The starting design is a nanobody (VHH) that sits against a helix and neighboring loops of its target, the UPF0102 protein BN3660_03481 from Eubacteriales.

Target sequence: MKNRKEQGRAGETAAASFLKKQGVRILLHNYQCRWGEIDLIGQEENTLLIVEVKTRTSSRQGYPCEAVDVRKQRKICRVYDHFRMERRLDDCQPVRFDVVEVVETVGGYYCRWIKNAFEYQGM

Starting design: QLQLVESGGGLVQAGGSLRLSCTASGSIRVMGWFRQGPGKEREFVAYIRWSDGGTYYADSVKGRFTISRDNAKNTLYLQMNSLKSEDTAVYYCAALYRGSTGGLVWGKGTRVTVSS

Folding the sequences together gives this model.
């Protein structure tokens, strides 16, 4: 029997498994700092992926995927900057901000990978 | 050209103080300090977010070091108090620039030596 936290974790696990099958190396789950959190951090070839996982029910299938709102984008970017500083990432590794939409169905999880979901939001 | 120029390093007695400066030649998103002691890997010291002044410190320097900035001069500072021999290192200024999603831009470093 799953509560909402277990369903959220199940969605993030499904997203990570999906990305691994697509050739992404998952570096971190739920990276947190005082400025917020990032759901998944991964690497596709030389590109660092900052991934937001959005879970939807099948009853909303067919609706346009909701964009990550600007406040959430800014929070994610602040956490990314913290990650760069704290982990001493000094190379010119490019970064991309992606969304994985996870739809829970009776047969399991269905994932949609939205590459370049938003650009870095610096203020 | 994006440039970072450090200054303020030198020899200081244990228990003493030293102030490092770093002037940047561009629009800053985040600036910070790293250090590399003899035979060690480069480690994070502190950073400051340019937009709102939010700071973050490594545990090893909390309460002894203070990071600050002067927006008008595009300059980062590190006030180092209660210095210990283990603070001996080359100190590097580093920055994440506005409009860039790439890696850190590094200065050449300034040497700090803390003698007993």
């Amino acid at each position: 029997m799953k509560n909402r936290k277990e369903q959220g974790r199940a969605g993030e696990t499904a997203a990570a498994s999906f990305l691994k099958k697509q050739g992404v190396r998952i570096l971190l789950h739920n990276y947190q700092c005082r400025w917020g959190e990032i759901d998944l951090i991964g690497q596709e070839e030389n590109t660092l992926l900052i991934v937001e996982v959005k879970t939807r029910t099948s009853s909303r299938q067919g609706y346009p995927c909701e964009a990550v709102d600007v406040r959430k984008q800014r929070k994610i970017c602040r956490v990314y900057d913290h990650f760069r500083m704290e982990r001493r990432l000094d190379d010119c590794q490019p970064v991309r901000f992606d969304v994985v939409e996870v739809v829970e169905t009776v047969g399991g999880y269905y994932c949609r990978w939205i590459k370049n979901a938003f650009e870095y939001q610096g203020m | 050209q994006l440039q970072l120029v450090e200054s303020g390093g030198g020899l200081v007695q244990a228990g003493g103080s030293l102030r490092l400066s770093c002037t940047a030649s561009g629009s800053i998103r985040v600036m910070g300090w790293f250090r590399q002691g003899p035979g060690k890997e480069r480690e994070f010291v502190a950073y400051i977010r340019w937009s709102d002044g939010g700071t973050y410190y490594a545990d090893s320097v909390k309460g002894r070091f203070t990071i600050s900035r002067d927006n008008a001069k595009n300059t980062l500072y590190l006030q180092m108090n209660s210095l210990k021999s283990e603070d001996t290192a080359v100190y590097y200024c580093a920055a994440l620039y506005r409009g860039s999603t790439g890696g850190l831009v590094w200065g050449k470093g300034t040497r700090v030596t803390v003698s007993s």

Numbering runs sequentially along each chain, without an antibody scheme. All structures, and all gains and losses in binding, are computational estimates rather than measurements.

Binder residues Val30, Phe34, Tyr47, Leu96 and Leu104 gather around Met85 of the target helix. Tyr47 also hydrogen-bonds to target Trp35 and His82. Binder Arg29 forms a salt bridge with target Asp81, while binder Arg49 lies near the like charge of target Arg78. Each round compares a variant with its parent, the best design so far, and all mutations are in the binder.

## Round 1

The pair p.Val30Tyr + p.Gly102Tyr is predicted to be unfavorable for binding. Position 30 keeps target Asp81 but loses Met85, while Tyr102 only grazes target Arg84 and Cys92. The rings seem to add bulk with little useful packing, though their effects cannot be separated.

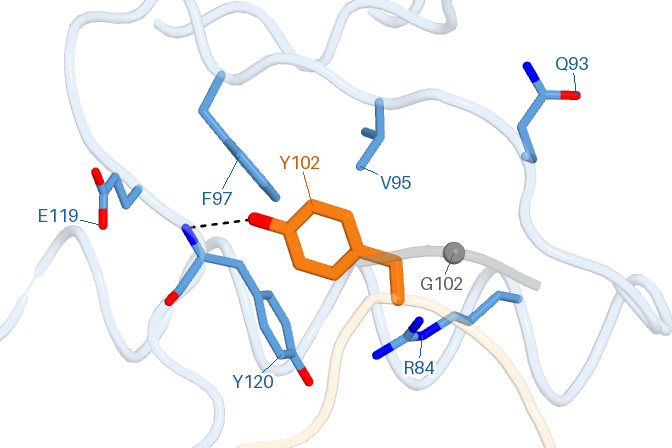
Mutation p.Gly102Tyr near target Arg84, Val95 and Tyr120, with the old side chain gray, the new one orange and target residues blue. Dashes in these pictures mark polar contacts in a single prediction; the text counts only contacts that most of the models share.

## Round 2

For p.Gly103Tyr, predicted binding is down. Where glycine merely skims the target, tyrosine rests against its Asp91 and Cys92. However, binder Leu104 and Trp106 lose target Asp90, suggesting that the ring fits at its neighbors' expense.

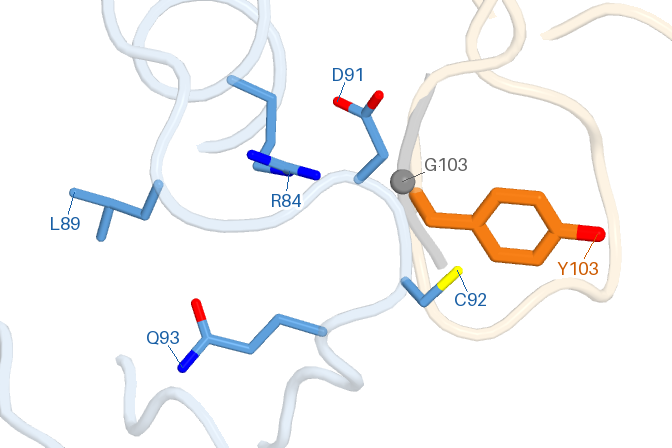
Mutation p.Gly103Tyr near target Leu89, Asp91 and Cys92.

## Round 3

The combination p.Tyr47Ser + p.Gly103Lys is expected to make the nanobody bind far worse. No reliable pose emerges. Serine is probably too short to replace tyrosine against target Trp35, His82 and Met85, but the lysine may also contribute.

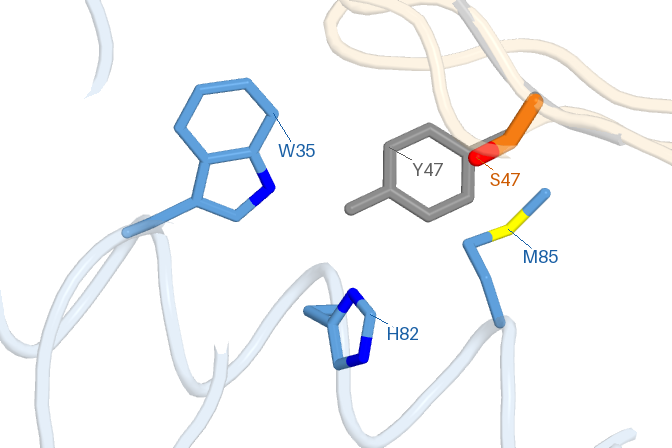
Mutation p.Tyr47Ser, laid onto the parent's pose, with target Trp35, His82 and Met85.

## Round 4

According to the structural model, p.Gly102Lys greatly increases binding. A glancing contact with target Arg84 becomes a backbone hydrogen bond. Binder Leu96 also reaches Arg84, and binder Gly99 pairs its backbone with that of target Gly122, although some packing on target Asp81 and Asp90 is lost. Lysine forms no salt bridge, so the benefit may come from restraining a flexible loop. This variant becomes the parent.

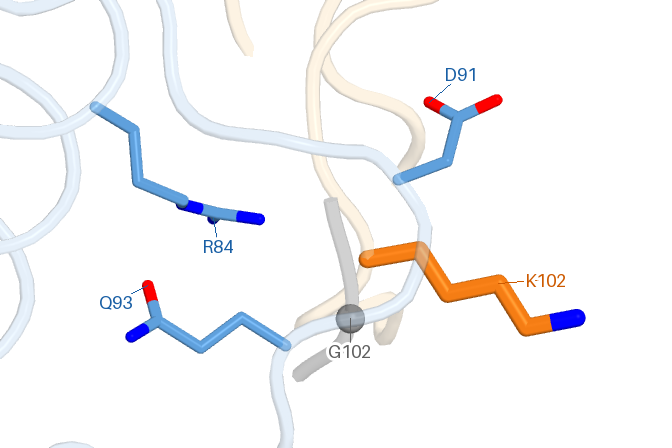
Mutation p.Gly102Lys near target Arg84, Asp91 and Gln93.

## Round 5

Next to the parent, the p.Gly32Ala + p.Tyr47Trp variant is predicted to bind far worse. Its placement is uncertain. Both positions border target Met85 in the parent, so larger residues may crowd it, and tryptophan also lacks tyrosine's hydrogen-bonding hydroxyl.

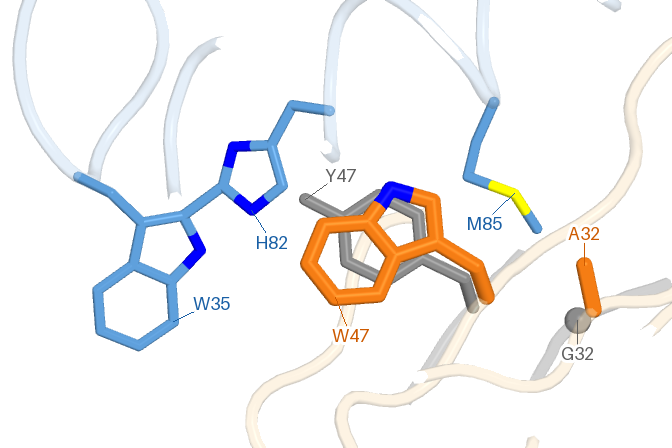
Mutations p.Gly32Ala + p.Tyr47Trp near target Trp35, His82 and Met85.

## Round 6

Mutation p.Leu104Arg is computed to be strongly unfavorable for binding. The parent's leucine lies against target Met85 and Arg88, whereas the variant cannot be placed dependably. A positive charge plausibly suits neither the nonpolar methionine nor the like-charged arginine.

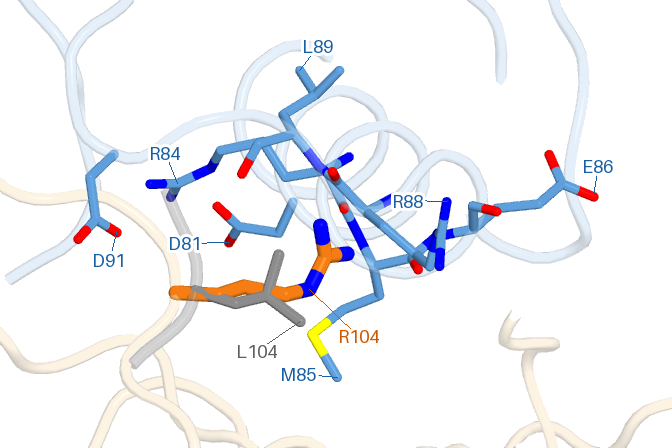
Mutation p.Leu104Arg, laid onto the parent's pose, with target Arg84, Met85 and Arg88.

## Round 7

With p.Gly54Asp + p.Gly103Arg, predicted binding is sharply down. Both glycines make only faint contact, whereas Asp54 forms salt bridges with target Arg34 and Arg78 and engages Trp35, and Arg103 meets target Cys92. Yet binder Tyr47 loses its hydrogen bond to target Trp35, as does binder Gly99 to target Gly122. The new contacts apparently fail to repay the disturbance.

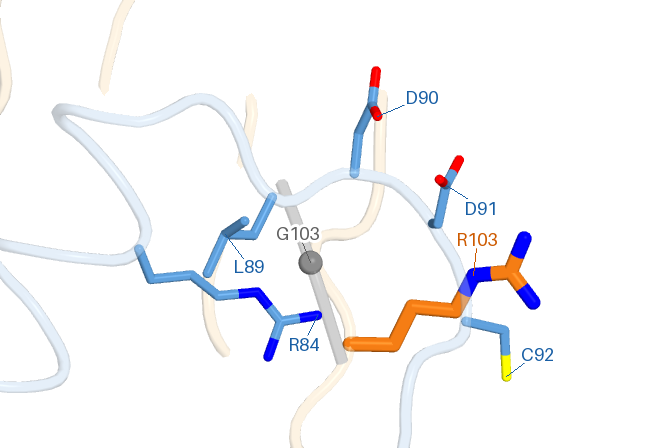
Mutation p.Gly103Arg near target Asp90, Asp91 and Cys92.

## Round 8

Together, p.Ser100Met + p.Thr101Met make the modelled nanobody bind worse. Position 100 gives up its backbone hydrogen bond to target Arg84. Met101 gains such a bond and keeps target Tyr120, but loses threonine's contacts with target Tyr80 and Val95. Long side chains may fit this stretch poorly.

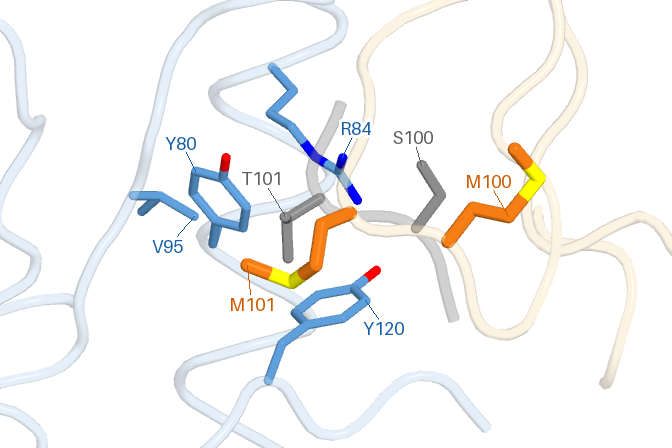
Mutations p.Ser100Met + p.Thr101Met near target Tyr80, Arg84, Val95 and Tyr120.

## Round 9

In the model, p.Leu104Asn greatly decreases binding. Leucine's packing against target Met85 and Arg88 gives way to marginal contacts. Since arginine also fares badly, this position appears to need a hydrophobic side chain.

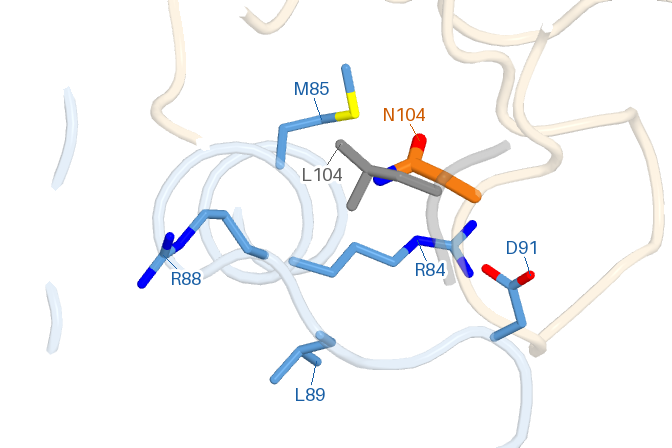
Mutation p.Leu104Asn near target Arg84, Met85 and Arg88.

## Round 10

Compared with the parent, the p.Tyr56Leu + p.Lys102Gln variant is expected to bind worse. Leu56 still meets target Arg34 and His82, and Gln102 keeps the backbone bond to target Arg84 while adding contact with Cys92. The contacts do not explain the decline.

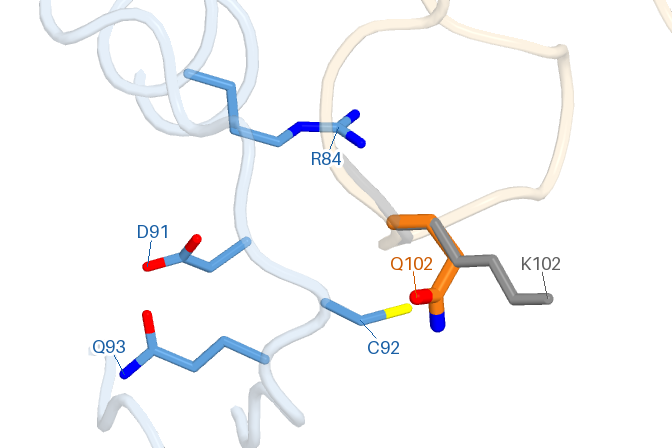
Mutation p.Lys102Gln near target Arg84, Asp91 and Cys92.

## Round 11

Mutation p.Leu96Asn is highly unfavorable for predicted binding. Leucine spans Asp81, Arg84 and Met85 on the target helix, while the asparagine variant has no trustworthy pose. A polar amide is probably a poor substitute in this nonpolar packing.

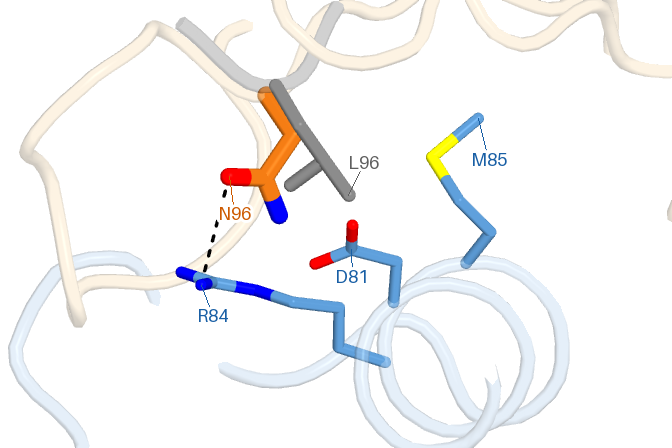
Mutation p.Leu96Asn near target Asp81, Arg84 and Met85.

## Round 12

For p.Thr101Leu, computed binding is down. Leucine retains contact with target Val95 and Tyr120, but the backbone bond to target Tyr80 disappears, along with that from binder Ser100 to target Arg84. Threonine may support a loop shape that permits these bonds.

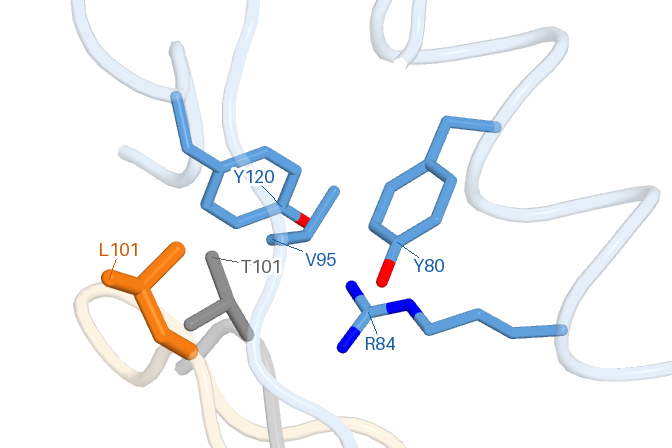
Mutation p.Thr101Leu near target Tyr80, Arg84, Val95 and Tyr120.

## Round 13

Mutation p.Ser100Ile is predicted to make the nanobody bind worse. Isoleucine loses serine's backbone bond to target Arg84 and only brushes Tyr120. Methionine loses the same bond, suggesting that a small polar residue suits this position.

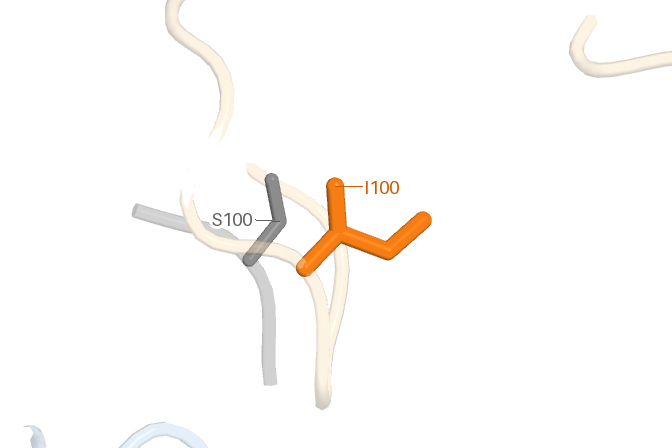
Mutation p.Ser100Ile, with no target residue close enough to be drawn.

## Round 14

According to the model, p.Tyr47His + p.Gly54Leu greatly decreases binding. No convincing complex is obtained. Histidine may not reproduce tyrosine's hydrogen bonds to target Trp35 and His82, and leucine may crowd Trp35, which the glycine lightly touches. Either could be responsible.

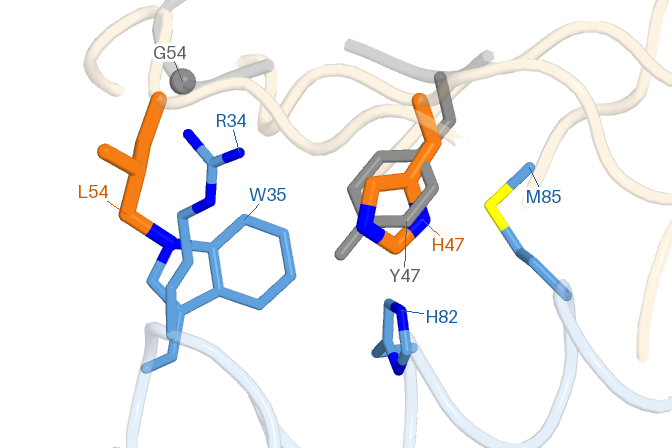
Mutations p.Tyr47His + p.Gly54Leu near target Arg34, Trp35, His82 and Met85.

## Round 15

Relative to the parent, the p.Arg49Tyr + p.Tyr97Arg variant is predicted to bind better. Tyr49 gives up contact with target Trp35 but removes a positive charge beside target Arg78, lying against that residue and hydrogen-bonding to Asp81. Binder Asp52 now forms a salt bridge with Arg78. Arg97 forms another with target Asp91, where tyrosine had no steady partner. Better charge matching is a likely cause, though neither mutation is tested alone. Both pass into the new parent.

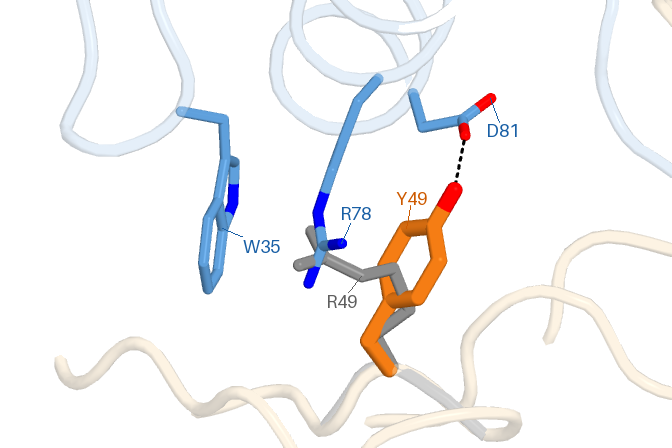
Mutation p.Arg49Tyr near target Trp35, Arg78 and Asp81.

## Round 16

The pair p.Leu96Tyr + p.Thr101Arg is computed to be strongly unfavorable for binding. Tyr96 hydrogen-bonds to the backbone of target Arg84 but leaves Asp81. Arg101 gains a salt bridge with target Glu119 while losing backbone bonds to Tyr80 and Arg84. Binder Arg97 also loses its bridge to target Asp91, so the larger residues may displace the loop.

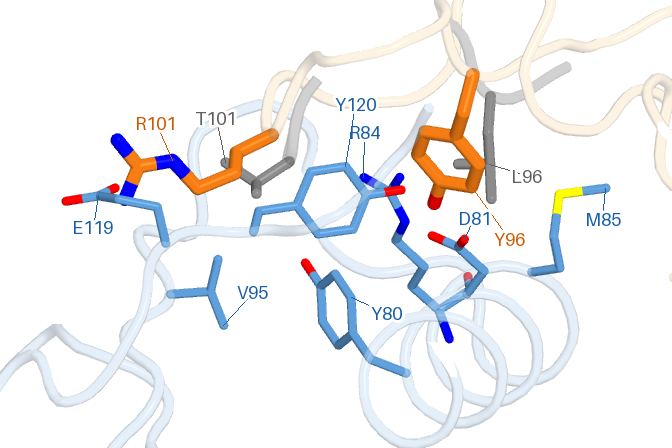
Mutations p.Leu96Tyr + p.Thr101Arg near target Tyr80, Asp81, Arg84 and Glu119.

## The final design

The best design in the series carries p.Arg49Tyr + p.Tyr97Arg + p.Gly102Lys. It has a confidently modelled interface and is predicted to bind far better than the start.

Final sequence: QLQLVESGGGLVQAGGSLRLSCTASGSIRVMGWFRQGPGKEREFVAYIYWSDGGTYYADSVKGRFTISRDNAKNTLYLQMNSLKSEDTAVYYCAALRRGSTKGLVWGKGTRVTVSS

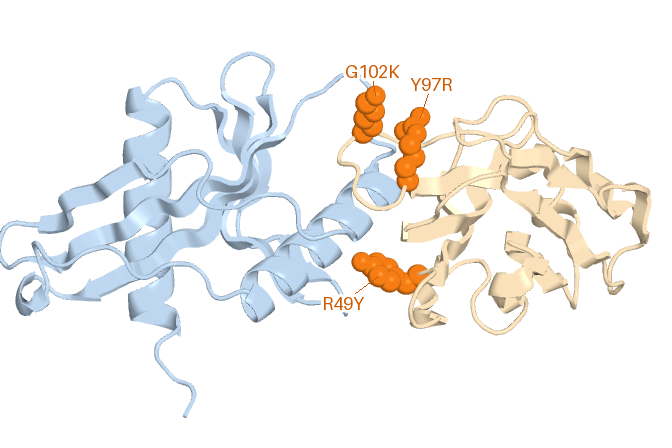
The whole final complex, with the target pale blue, the binder pale orange and side chains that differ from the start as orange spheres.

The predictions favor a binder that surrounds target Met85 with hydrophobic side chains, most clearly leucines at 96 and 104. Binder Tyr47 appears to contribute both packing and hydrogen bonds, although it is only ever replaced alongside another mutation. Charge matching is also favored, with neutral Tyr49 and acidic Asp52 of the binder facing target Arg78, and binder Arg97 facing target Asp91.

Binder residues 99 to 103 supply backbone hydrogen bonds to target Tyr80, Arg84, Asp91 and Gly122. Among the variants tried, this loop does best in the model with small polar Ser100 and Thr101, lysine at 102 and glycine at 103. The predictions disfavor polar replacements for the leucines, added bulk at 100, 101 or 103, and new salt bridges that come at the cost of existing hydrogen bonds.